# Reading a nanobody's fit on the phage XkdN-like protein, change by change

The target is a phage XkdN-like protein from Eubacteriales, perhaps one domain of it. The binder is a nanobody of 113 residues, numbered straight along its chain. Every structure and verdict here is computed, not measured: each design is judged from its predicted complex with the target.

Target sequence: MEENRLPYETLKIGDTEYKLKISASSAIEIEKKTGKSLVAGMADFDKLETVTLYLWGALNRFQANIDVRKAQEIYDDYIDAGGDLSDMAEILFKTLTVSGFFKRQQAEKLLALAEKAESGAVQES

Starting design: DVQLQASGGGSVQAGGSLRLSCVASQNIGLLFWIGWYRQVPGSQRERVALILYSTIIYAGSVEGRFTISRDNAKNSIYLQMNNLKPEDSAVYYCRAFKRRTYWGQGTQVTVSS

Predicted structure:
């Protein structure tokens, strides 16, 4: 069996290992469901609906017939194995990067847009 | 919601080092991004260094001299500032984003010739 030849991220749960990569078609579905660009939606990785939707898109490139319900079950397995939401968010971020949807230069542009959108609402708190 | 407490500023001679700390009141692993900005009187705040998940971005003027790091268990980020120059003198601010922006209090860094 050949070693992995495609760039992808890995999700390990106990002895089980999943290959993670987001295809263009999955990215489009995620964008439609969130109403946000794939990269902008990372701001919602503190929400389970967003995280498991991205996990669905990350799983279905290499694992056939994954629906969102199965992705949610895999998330549950990850939690049962000692993972947490922030660990999963980091894995999904790395998946976006290896899938070609995120580069360092885009971070500055995303931050500038987010700052402009909030410039009139800055408050002491 | 998110409180940020910055510390570690002070006065040093050129070539010296300082380490800034920022403690967040919430899990920094769930913040979209967090980092350091600085401001000289009369100028806009400028980005110095930030962490966007595992991606680290530095301003060109500090690259190679400053190192940002984080400790998720302590909800903290750090800015190690080496080979400091007079032009690094500024008030340094911790900033985080989680659907909106949160700022910490400033901490003064003064670098003398």

In the starting model, all three binding loops meet a largely helical surface. From CDR1, L30 lies on the target's D46, L85 and S86, F32 on M42, A43 and L110, and W33 on L111. CDR2 covers F93, F102, A107 and E108. In CDR3, R95 pairs with E115, while K98 and R99 reach the acids D44 and D46. The surface therefore offers both greasy patches and negative charges.

Each design below is compared with the best design so far, and replaces it only if it is predicted to do better.

## L50→M, Y53→L, S54→A

Q: Three CDR2 residues change in the starting design. L50 rests on L111, Y53 on F45, A89, E90 and F93, and S54 hydrogen-bonds to E90. Say what L50→M, Y53→L and S54→A do together to the interaction with the target.

A: They are predicted to loosen it greatly, so the start remains the best design so far. The model finds no dependable docked arrangement. One likely factor is that alanine's side chain cannot hydrogen-bond to E90, but the three changes are not separated.

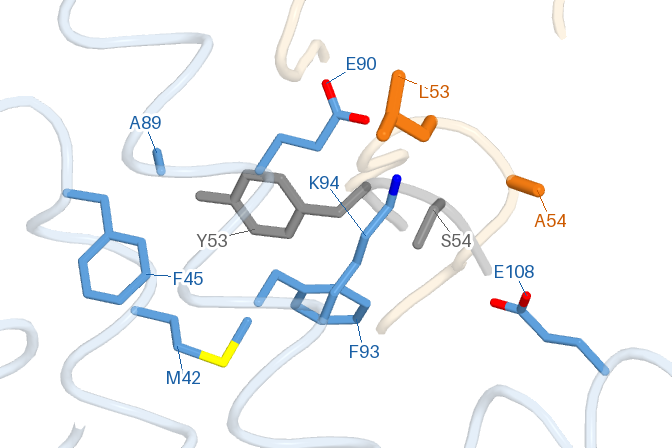
Y53→L and S54→A near F45, A89, E90 and F93, with old side chains gray, new ones orange and target residues blue. Here and below, any dashes link polar atoms that lie close in one sampled model; the description keeps to bonds found in a majority of the models.

## L30→A, F97→R, R100→T

Q: In the starting design, L30 (CDR1) covers D46, L85 and S86. In CDR3, F97 lies on A114 and E118, and R100 only grazes E118. I'm sorry to bother you, but could you say whether L30→A, F97→R and R100→T are favourable for binding the target?

A: No, unfavourable by prediction, and plainly so; the start is kept. The docking becomes uncertain, leaving no new contacts to trust. Alanine offers less greasy surface to L85, which may contribute, though no single change can be blamed.

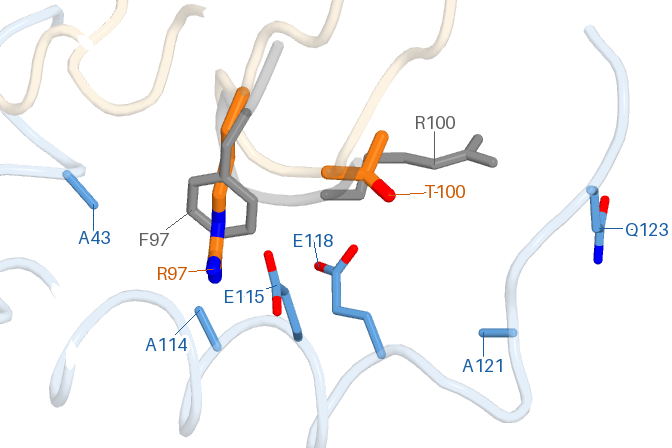
F97→R and R100→T laid onto the earlier design's pose, near A114, E115 and E118.

## W33→S, I57→D

Q: W33 (CDR1) sits against L111, and I57 (CDR2) against A107 and E108. Is the W33→S, I57→D variant of the starting design predicted to strengthen or weaken binding to the target?

A: Predicted to weaken it, by a large margin, so the start still leads. No reliable pose emerges. Aspartate would bring a negative charge towards E108, also negative, and repulsion is a plausible part of the problem.

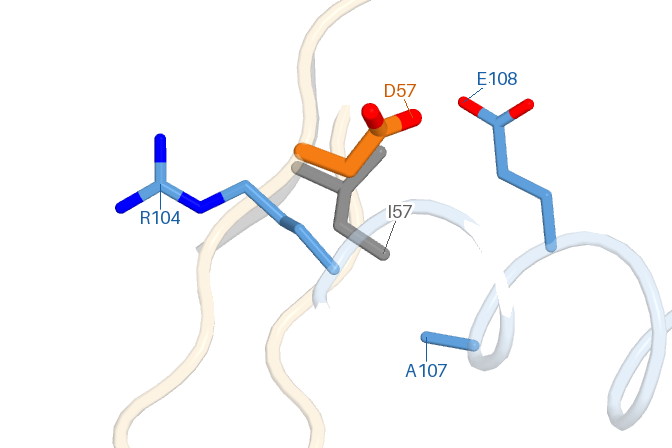
I57→D laid onto the earlier design's pose, near R104, A107 and E108.

## S54→N, I56→Y

Q: Both residues are in CDR2. S54 hydrogen-bonds to E90 and touches F93, while I56 has only marginal contact with R104. Predict the outcome of S54→N and I56→Y in the starting design on complex formation with the target.

A: Complex formation is predicted to be strongly disfavoured, and the start is retained. The model cannot place the variant with confidence. Asparagine can still hydrogen-bond, so lost polarity is not an obvious cause; the added bulk of both changes may be.

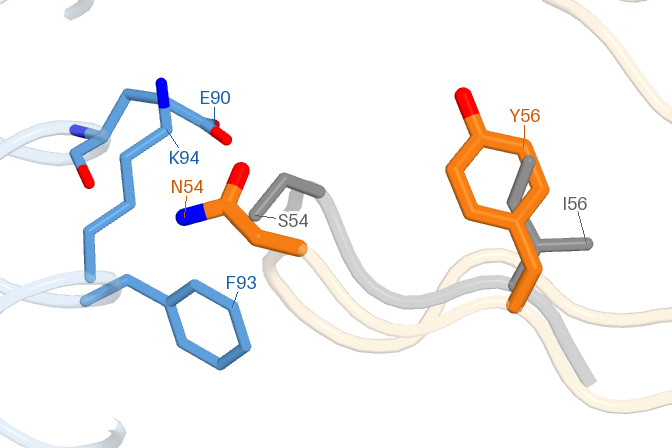
S54→N and I56→Y laid onto the earlier design's pose, near E90, F93 and K94.

## L52→V, T101→S

Q: L52 (CDR2) touches F102 and A107, and the backbone of T101 (CDR3) hydrogen-bonds to E118. Say what L52→V and T101→S do to the starting design's interaction with the target.

A: They are predicted to tighten it, and this becomes the best design so far. V52 keeps A107 but loses F102, and S101 keeps its backbone bond. The pose shifts: L31 meets D46 and W33 gains A43 and L110, while F32 leaves M42 and A43 and Y37 loses its bond to E115. With gains and losses so mixed, the contacts don't clearly explain the improvement.

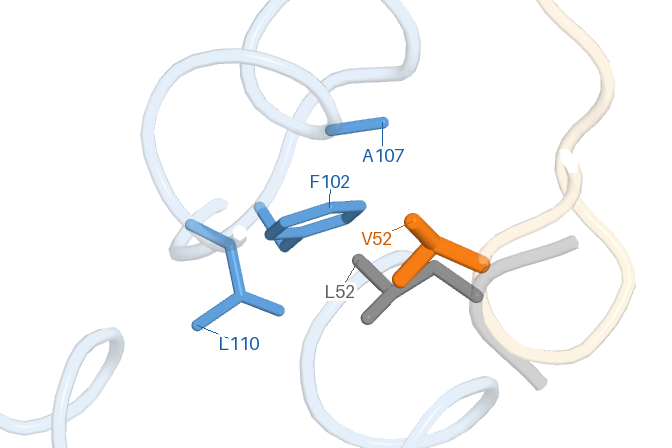
L52→V near F102, A107 and L110.

## L31→G, I56→M, R100→Y

Q: In the new best design, L31 (CDR1) covers F45, D46, L85 and S86, the backbone of I56 (CDR2) bonds to R104, and R100 (CDR3) rests on E118. I'm sorry to trouble you, but are L31→G, I56→M and R100→Y favourable for binding the target?

A: No, they are predicted to be very unfavourable, and the V52/S101 design stays in front. The docked position is unreliable. Glycine has no side chain to cover the patch around F45 and L85, a likely contributor among three changes.

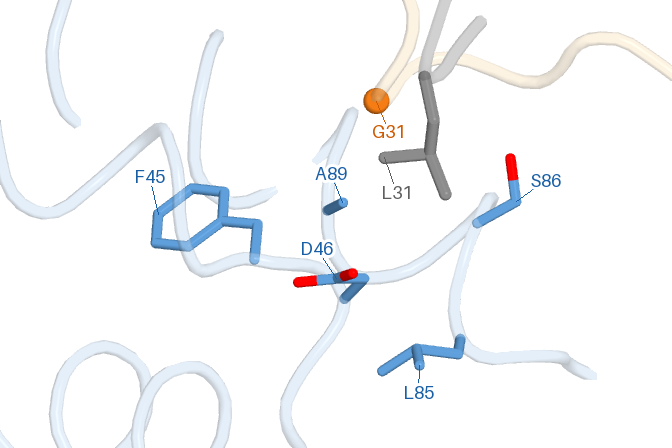
L31→G near F45, D46, L85 and S86.

## T55→H, R95→Y

Q: T55 (CDR2) touches R104, while R95 (CDR3) lies on L111 and pairs with E115. Is the T55→H, R95→Y variant of the V52/S101 design predicted to strengthen or weaken binding to the target?

A: Predicted to weaken it, and severely; the best design so far is unchanged. The model settles on no convincing pose. Tyrosine gives up the positive charge facing E115, which may matter here, but the histidine changes at the same time.

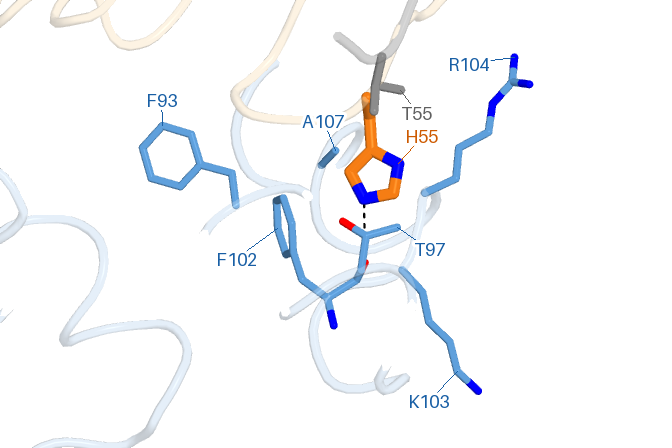
T55→H near F93, F102, K103, R104 and A107.

## L31→N, I57→V

Q: L31 covers F45, D46, L85 and S86, and I57 touches R104 and E108. Predict the outcome of L31→N and I57→V in the V52/S101 design on complex formation with the target.

A: It is predicted to be heavily disfavoured, so nothing is carried forward. N31 keeps only D46. V57 holds R104 and exchanges E108 for A107, while V52 loses A107. Polar asparagine probably suits the greasy surface of F45 and L85 poorly, though I57→V may share the blame.

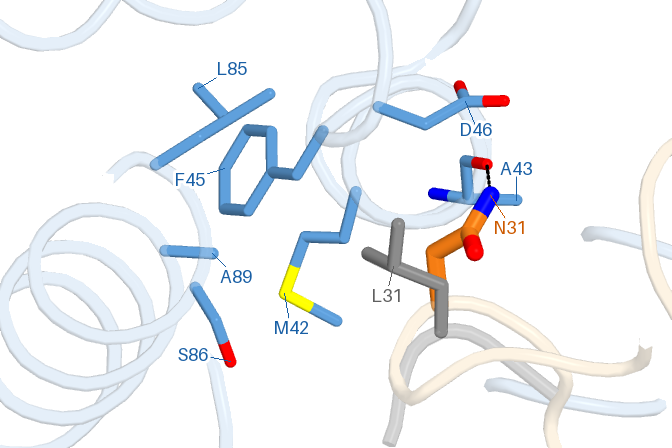
L31→N near F45, D46, L85 and S86.

## L50→N, S101→G

Q: L50 (CDR2) lies on A107, E108 and L111, and the backbone of S101 (CDR3) bonds to E118. Say what L50→N and S101→G do to the V52/S101 design's interaction with the target.

A: They are predicted to tighten it, giving a new best design so far. N50 keeps only L111, and G101 only brushes E118. As the pose shifts, Y37 regains a hydrogen bond to E115 and R47 reaches L111, whereas W33 loses A43 and Y53 loses M42 and F45. The Y37 bond may help, but the local losses leave the result only partly explained.

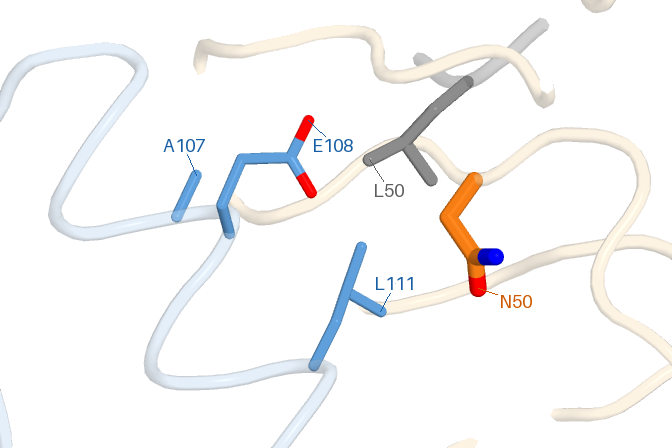
L50→N near A107, E108 and L111.

## L30→N, Y53→F, I57→Q

Q: In the N50/G101 design, L30 lies on L85 and S86, and I57 on A107, E108 and L111. Y53 touches M42, A43, F93 and F102, and its side chain bonds to the backbone of A43. Would you say L30→N, Y53→F and I57→Q are favourable for binding the target?

A: No, strongly unfavourable by prediction, and the N50/G101 design holds its place. No pose can be trusted. Two changes put polar groups against greasy neighbours such as L85 and L111, a probable cost, with Y53→F an unseparated third.

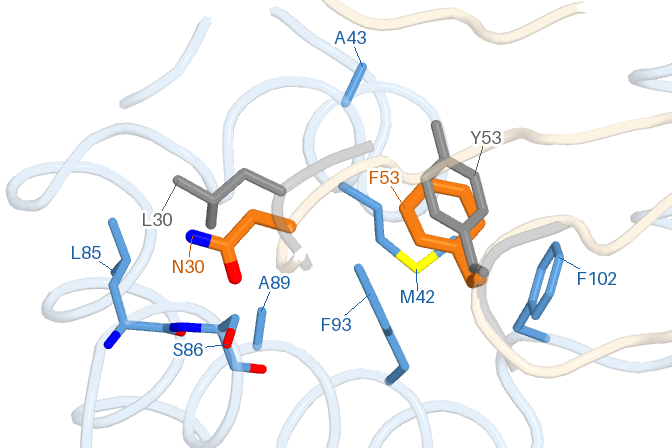
Y53→F and L30→N laid onto the earlier design's pose, near M42, A43, L85, F93 and F102.

## S54→F, I57→Y

Q: S54 touches F93 and hydrogen-bonds to T97, and I57 rests on A107, E108 and L111. Is the S54→F, I57→Y variant of the N50/G101 design predicted to strengthen or weaken binding to the target?

A: Predicted to weaken it markedly; the best design so far stands. The modelled docking is not dependable. Phenylalanine's side chain cannot replace serine's hydrogen bond to T97, which may be one cause alongside I57→Y.

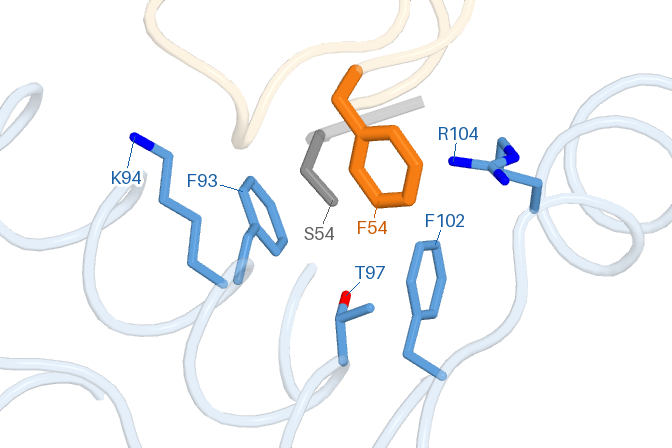
S54→F near F93, K94, T97 and F102.

## L31→F, F32→Y

Q: These CDR1 neighbours differ: L31 has no steady partner in the N50/G101 design, while F32 lies on F45, A89 and F93. Predict the outcome of L31→F and F32→Y on complex formation with the target.

A: Complex formation is predicted to be disfavoured, and neither change is kept. F31 now covers F45, D46, L85, S86 and A89, and T55 gains R104, yet Y32 has no steady contact. The new ring's contacts apparently don't make up for losing those of F32.

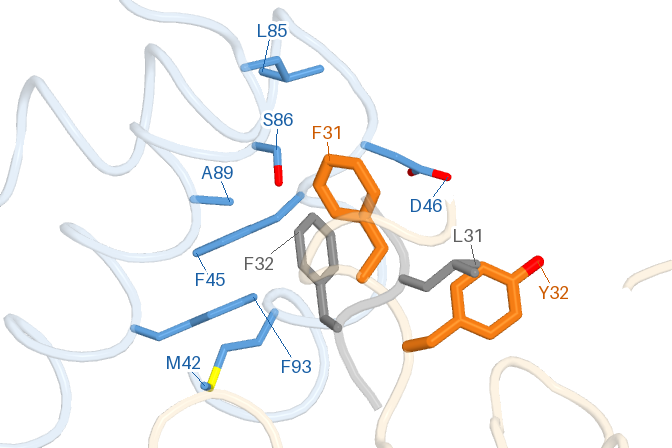
L31→F and F32→Y near F45, D46, L85, A89 and F93.

## F32→Y, Y53→F

Q: F32 again starts on F45, A89 and F93. Y53 touches M42, A43, F93 and F102 and bonds to the backbone of A43. Say what F32→Y and Y53→F do to the N50/G101 design's interaction with the target.

A: They are predicted to loosen it, so that design still leads. Y32 finds no steady partner, and F53 keeps M42, F93 and F102 but loses A43. S54 also loses T97, despite new bonds from Y58 to R104 and R95 to A114. Phenylalanine lacks the hydroxyl needed for Y53's side-chain bond, a likely part of the loss.

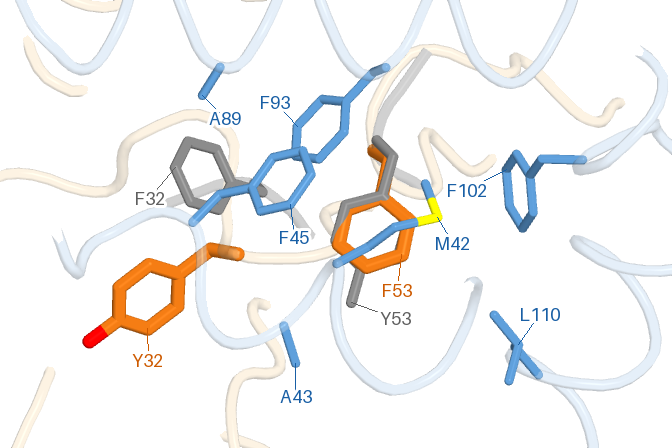
Y53→F and F32→Y near M42, A43, F45, F93 and F102.

## T55→H, R95→Y, F97→R

Q: In the N50/G101 design, T55 touches A107, R95 pairs with E118, and F97 rests on A114. I hesitate to ask, but are T55→H, R95→Y and F97→R favourable for binding the target?

A: Yes, favourable by prediction, and all three are carried into a new best design so far. H55 spans F102, K103, R104 and A107 and bonds to the backbone of F102. Y95 hydrogen-bonds to E118, and R97 pairs with it while keeping A114; V52 loses L111. R97 probably makes up for the charge lost at 95, which was missing when T55→H and R95→Y came without it, on an earlier background.

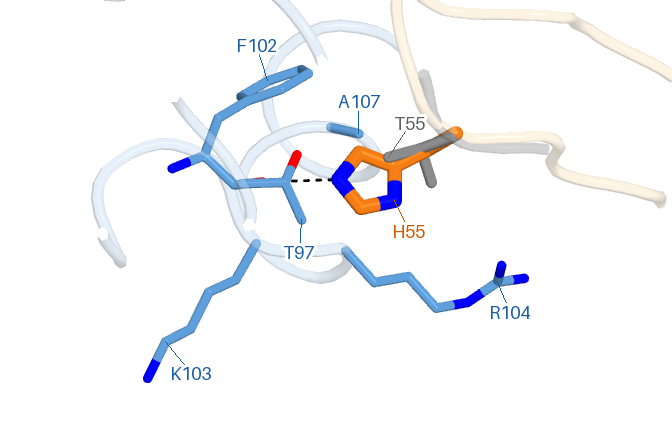
T55→H near F102, K103, R104 and A107.

## Y53→F, Y95→G

Q: Y53 lies on M42, F93 and F102, and Y95 bonds to and rests on E118. Is the Y53→F, Y95→G variant of the H55/Y95/R97 design predicted to strengthen or weaken binding to the target?

A: Predicted to weaken it greatly, so the parent is kept. F53 retains all three neighbours, but G95 has no steady contact and F32 loses F45 and F93. V52's regained touch on L111 doesn't compensate. Losing the side chain at 95 is the likelier cause, though not an isolated one.

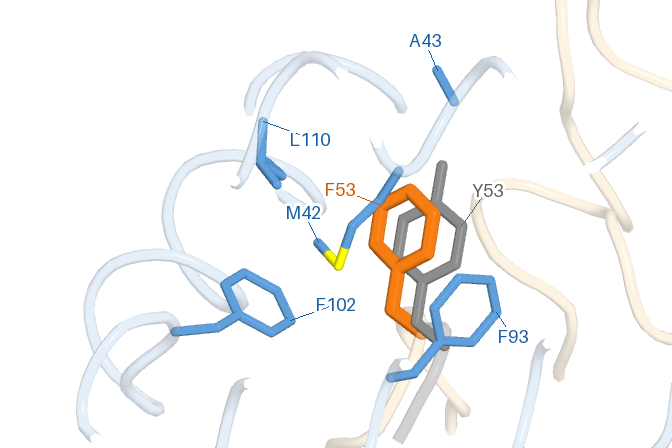
Y53→F near M42, A43, F93 and F102.

## Y95→F, R99→E

Q: Both are in CDR3. Y95 bonds to and rests on E118; R99 pairs with D44 but sits near K47, which is also positive. Predict the outcome of Y95→F and R99→E in the H55/Y95/R97 design on complex formation with the target.

A: Predicted to leave it about the same, so the parent remains the best design so far. F95 still rests on E118 without the hydrogen bond, E99 has no steady contact, and Y53 gains A43. Relief from K47 may offset the lost pairing with D44, but that is tentative.

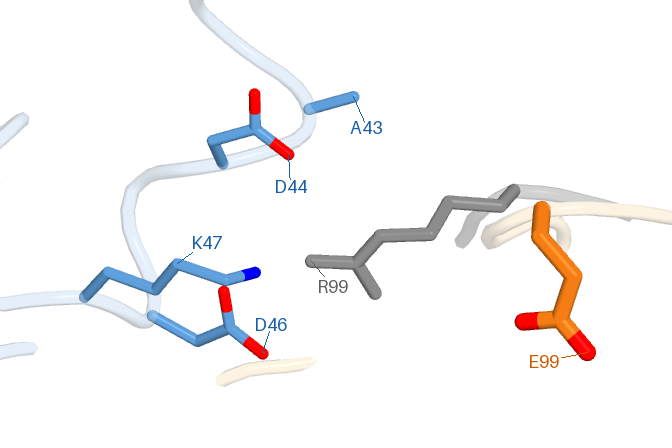
R99→E near A43, D44, D46 and K47.

## I57→F, Y95→H, G101→Q

Q: I57 lies on A107, E108 and L111, Y95 bonds to E118, and so does the backbone of G101. Say what I57→F, Y95→H and G101→Q do to the H55/Y95/R97 design's interaction with the target.

A: They are predicted to loosen it severely, and none is kept. F57 holds its neighbours and adds R104, and V52 gains L111. But H95 has no steady contact, Q101 barely reaches E118, R97 loses its pairing there, and Y37 loses E115. The damage seems to lie more with CDR3 than with F57.

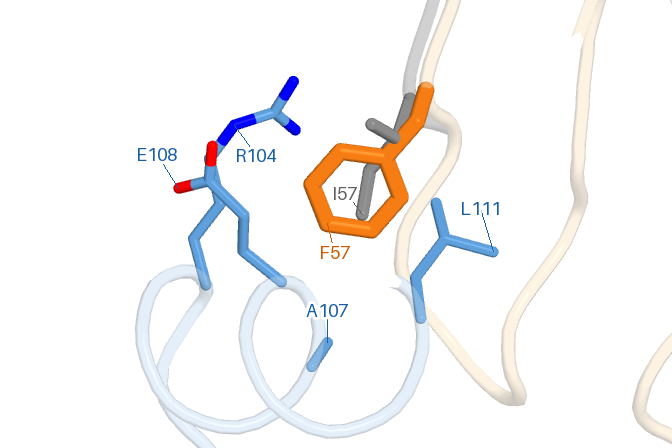
I57→F near R104, A107, E108 and L111.

## N50→L, R97→I

Q: N50 touches L111, and R97 rests on A114 and pairs with E118. Might I ask whether N50→L and R97→I are favourable for the H55/Y95/R97 design's binding to the target?

A: No, very unfavourable by prediction, and the parent stays ahead. The model gives no trustworthy pose. Isoleucine cannot replace arginine's charge opposite E118, a reasonable explanation, though N50→L comes with it.

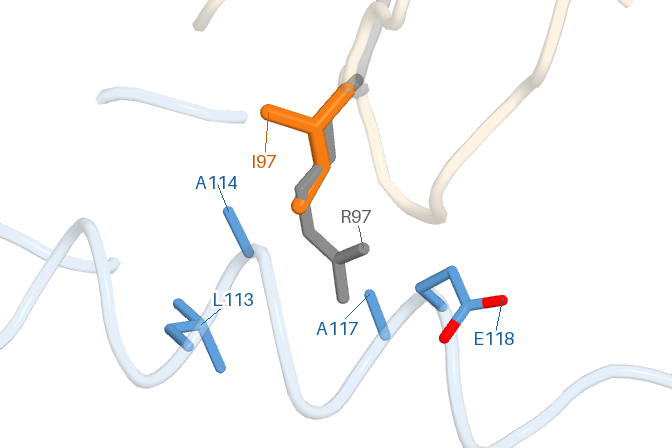
R97→I near A114, A117 and E118.

## The design that stands at the end

The overall best is the H55/Y95/R97 design, which also carries N50, V52 and G101. It is predicted to be far better than the start, with a confident modelled interface.

Final design: DVQLQASGGGSVQAGGSLRLSCVASQNIGLLFWIGWYRQVPGSQRERVANIVYSHIIYAGSVEGRFTISRDNAKNSIYLQMNNLKPEDSAVYYCYARKRRGYWGQGTQVTVSS

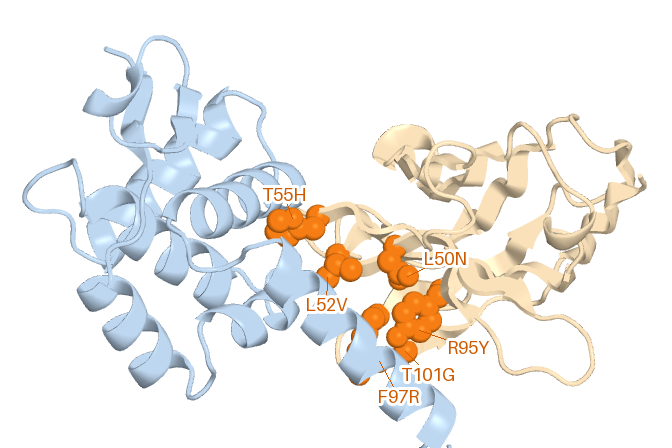
The whole final complex, with the target pale blue, the binder pale orange and the side chains that differ from the start as orange spheres.

## What this target wants from a binder

The predictions favor a greasy CDR1. Leucine at 30, phenylalanine at 32 and tryptophan at 33 cover the target's F45, L85, F93 and L111, and every replacement tried there comes out worse. Position 31 tolerates no tested change either, even when phenylalanine adds contacts.

In CDR2, the predictions favor tyrosine at 53, serine at 54 and isoleucine at 57. Smaller, larger and more polar substitutes all lose, though always in company. Asparagine at 50, valine at 52 and histidine at 55 belong to winning combinations; histidine also appears in a losing one, so its value may depend on its partners.

In CDR3, the acidic E118 suits arginine at 97 together with a ring at 95. Tyrosine or phenylalanine serves at 95, while glycine and histidine appear only in losing designs. Arginine at 97 fails in one early combination and succeeds in a later one, so it is no guarantee. Glycine at 101 is favored over glutamine, and position 99 looks forgiving.

What to avoid, on these predictions, is a negative charge near E108, polar groups against the L85 and L111 patches, and the loss of positive charge facing E115 and E118. Most changes were tried together, so these are leanings rather than rules.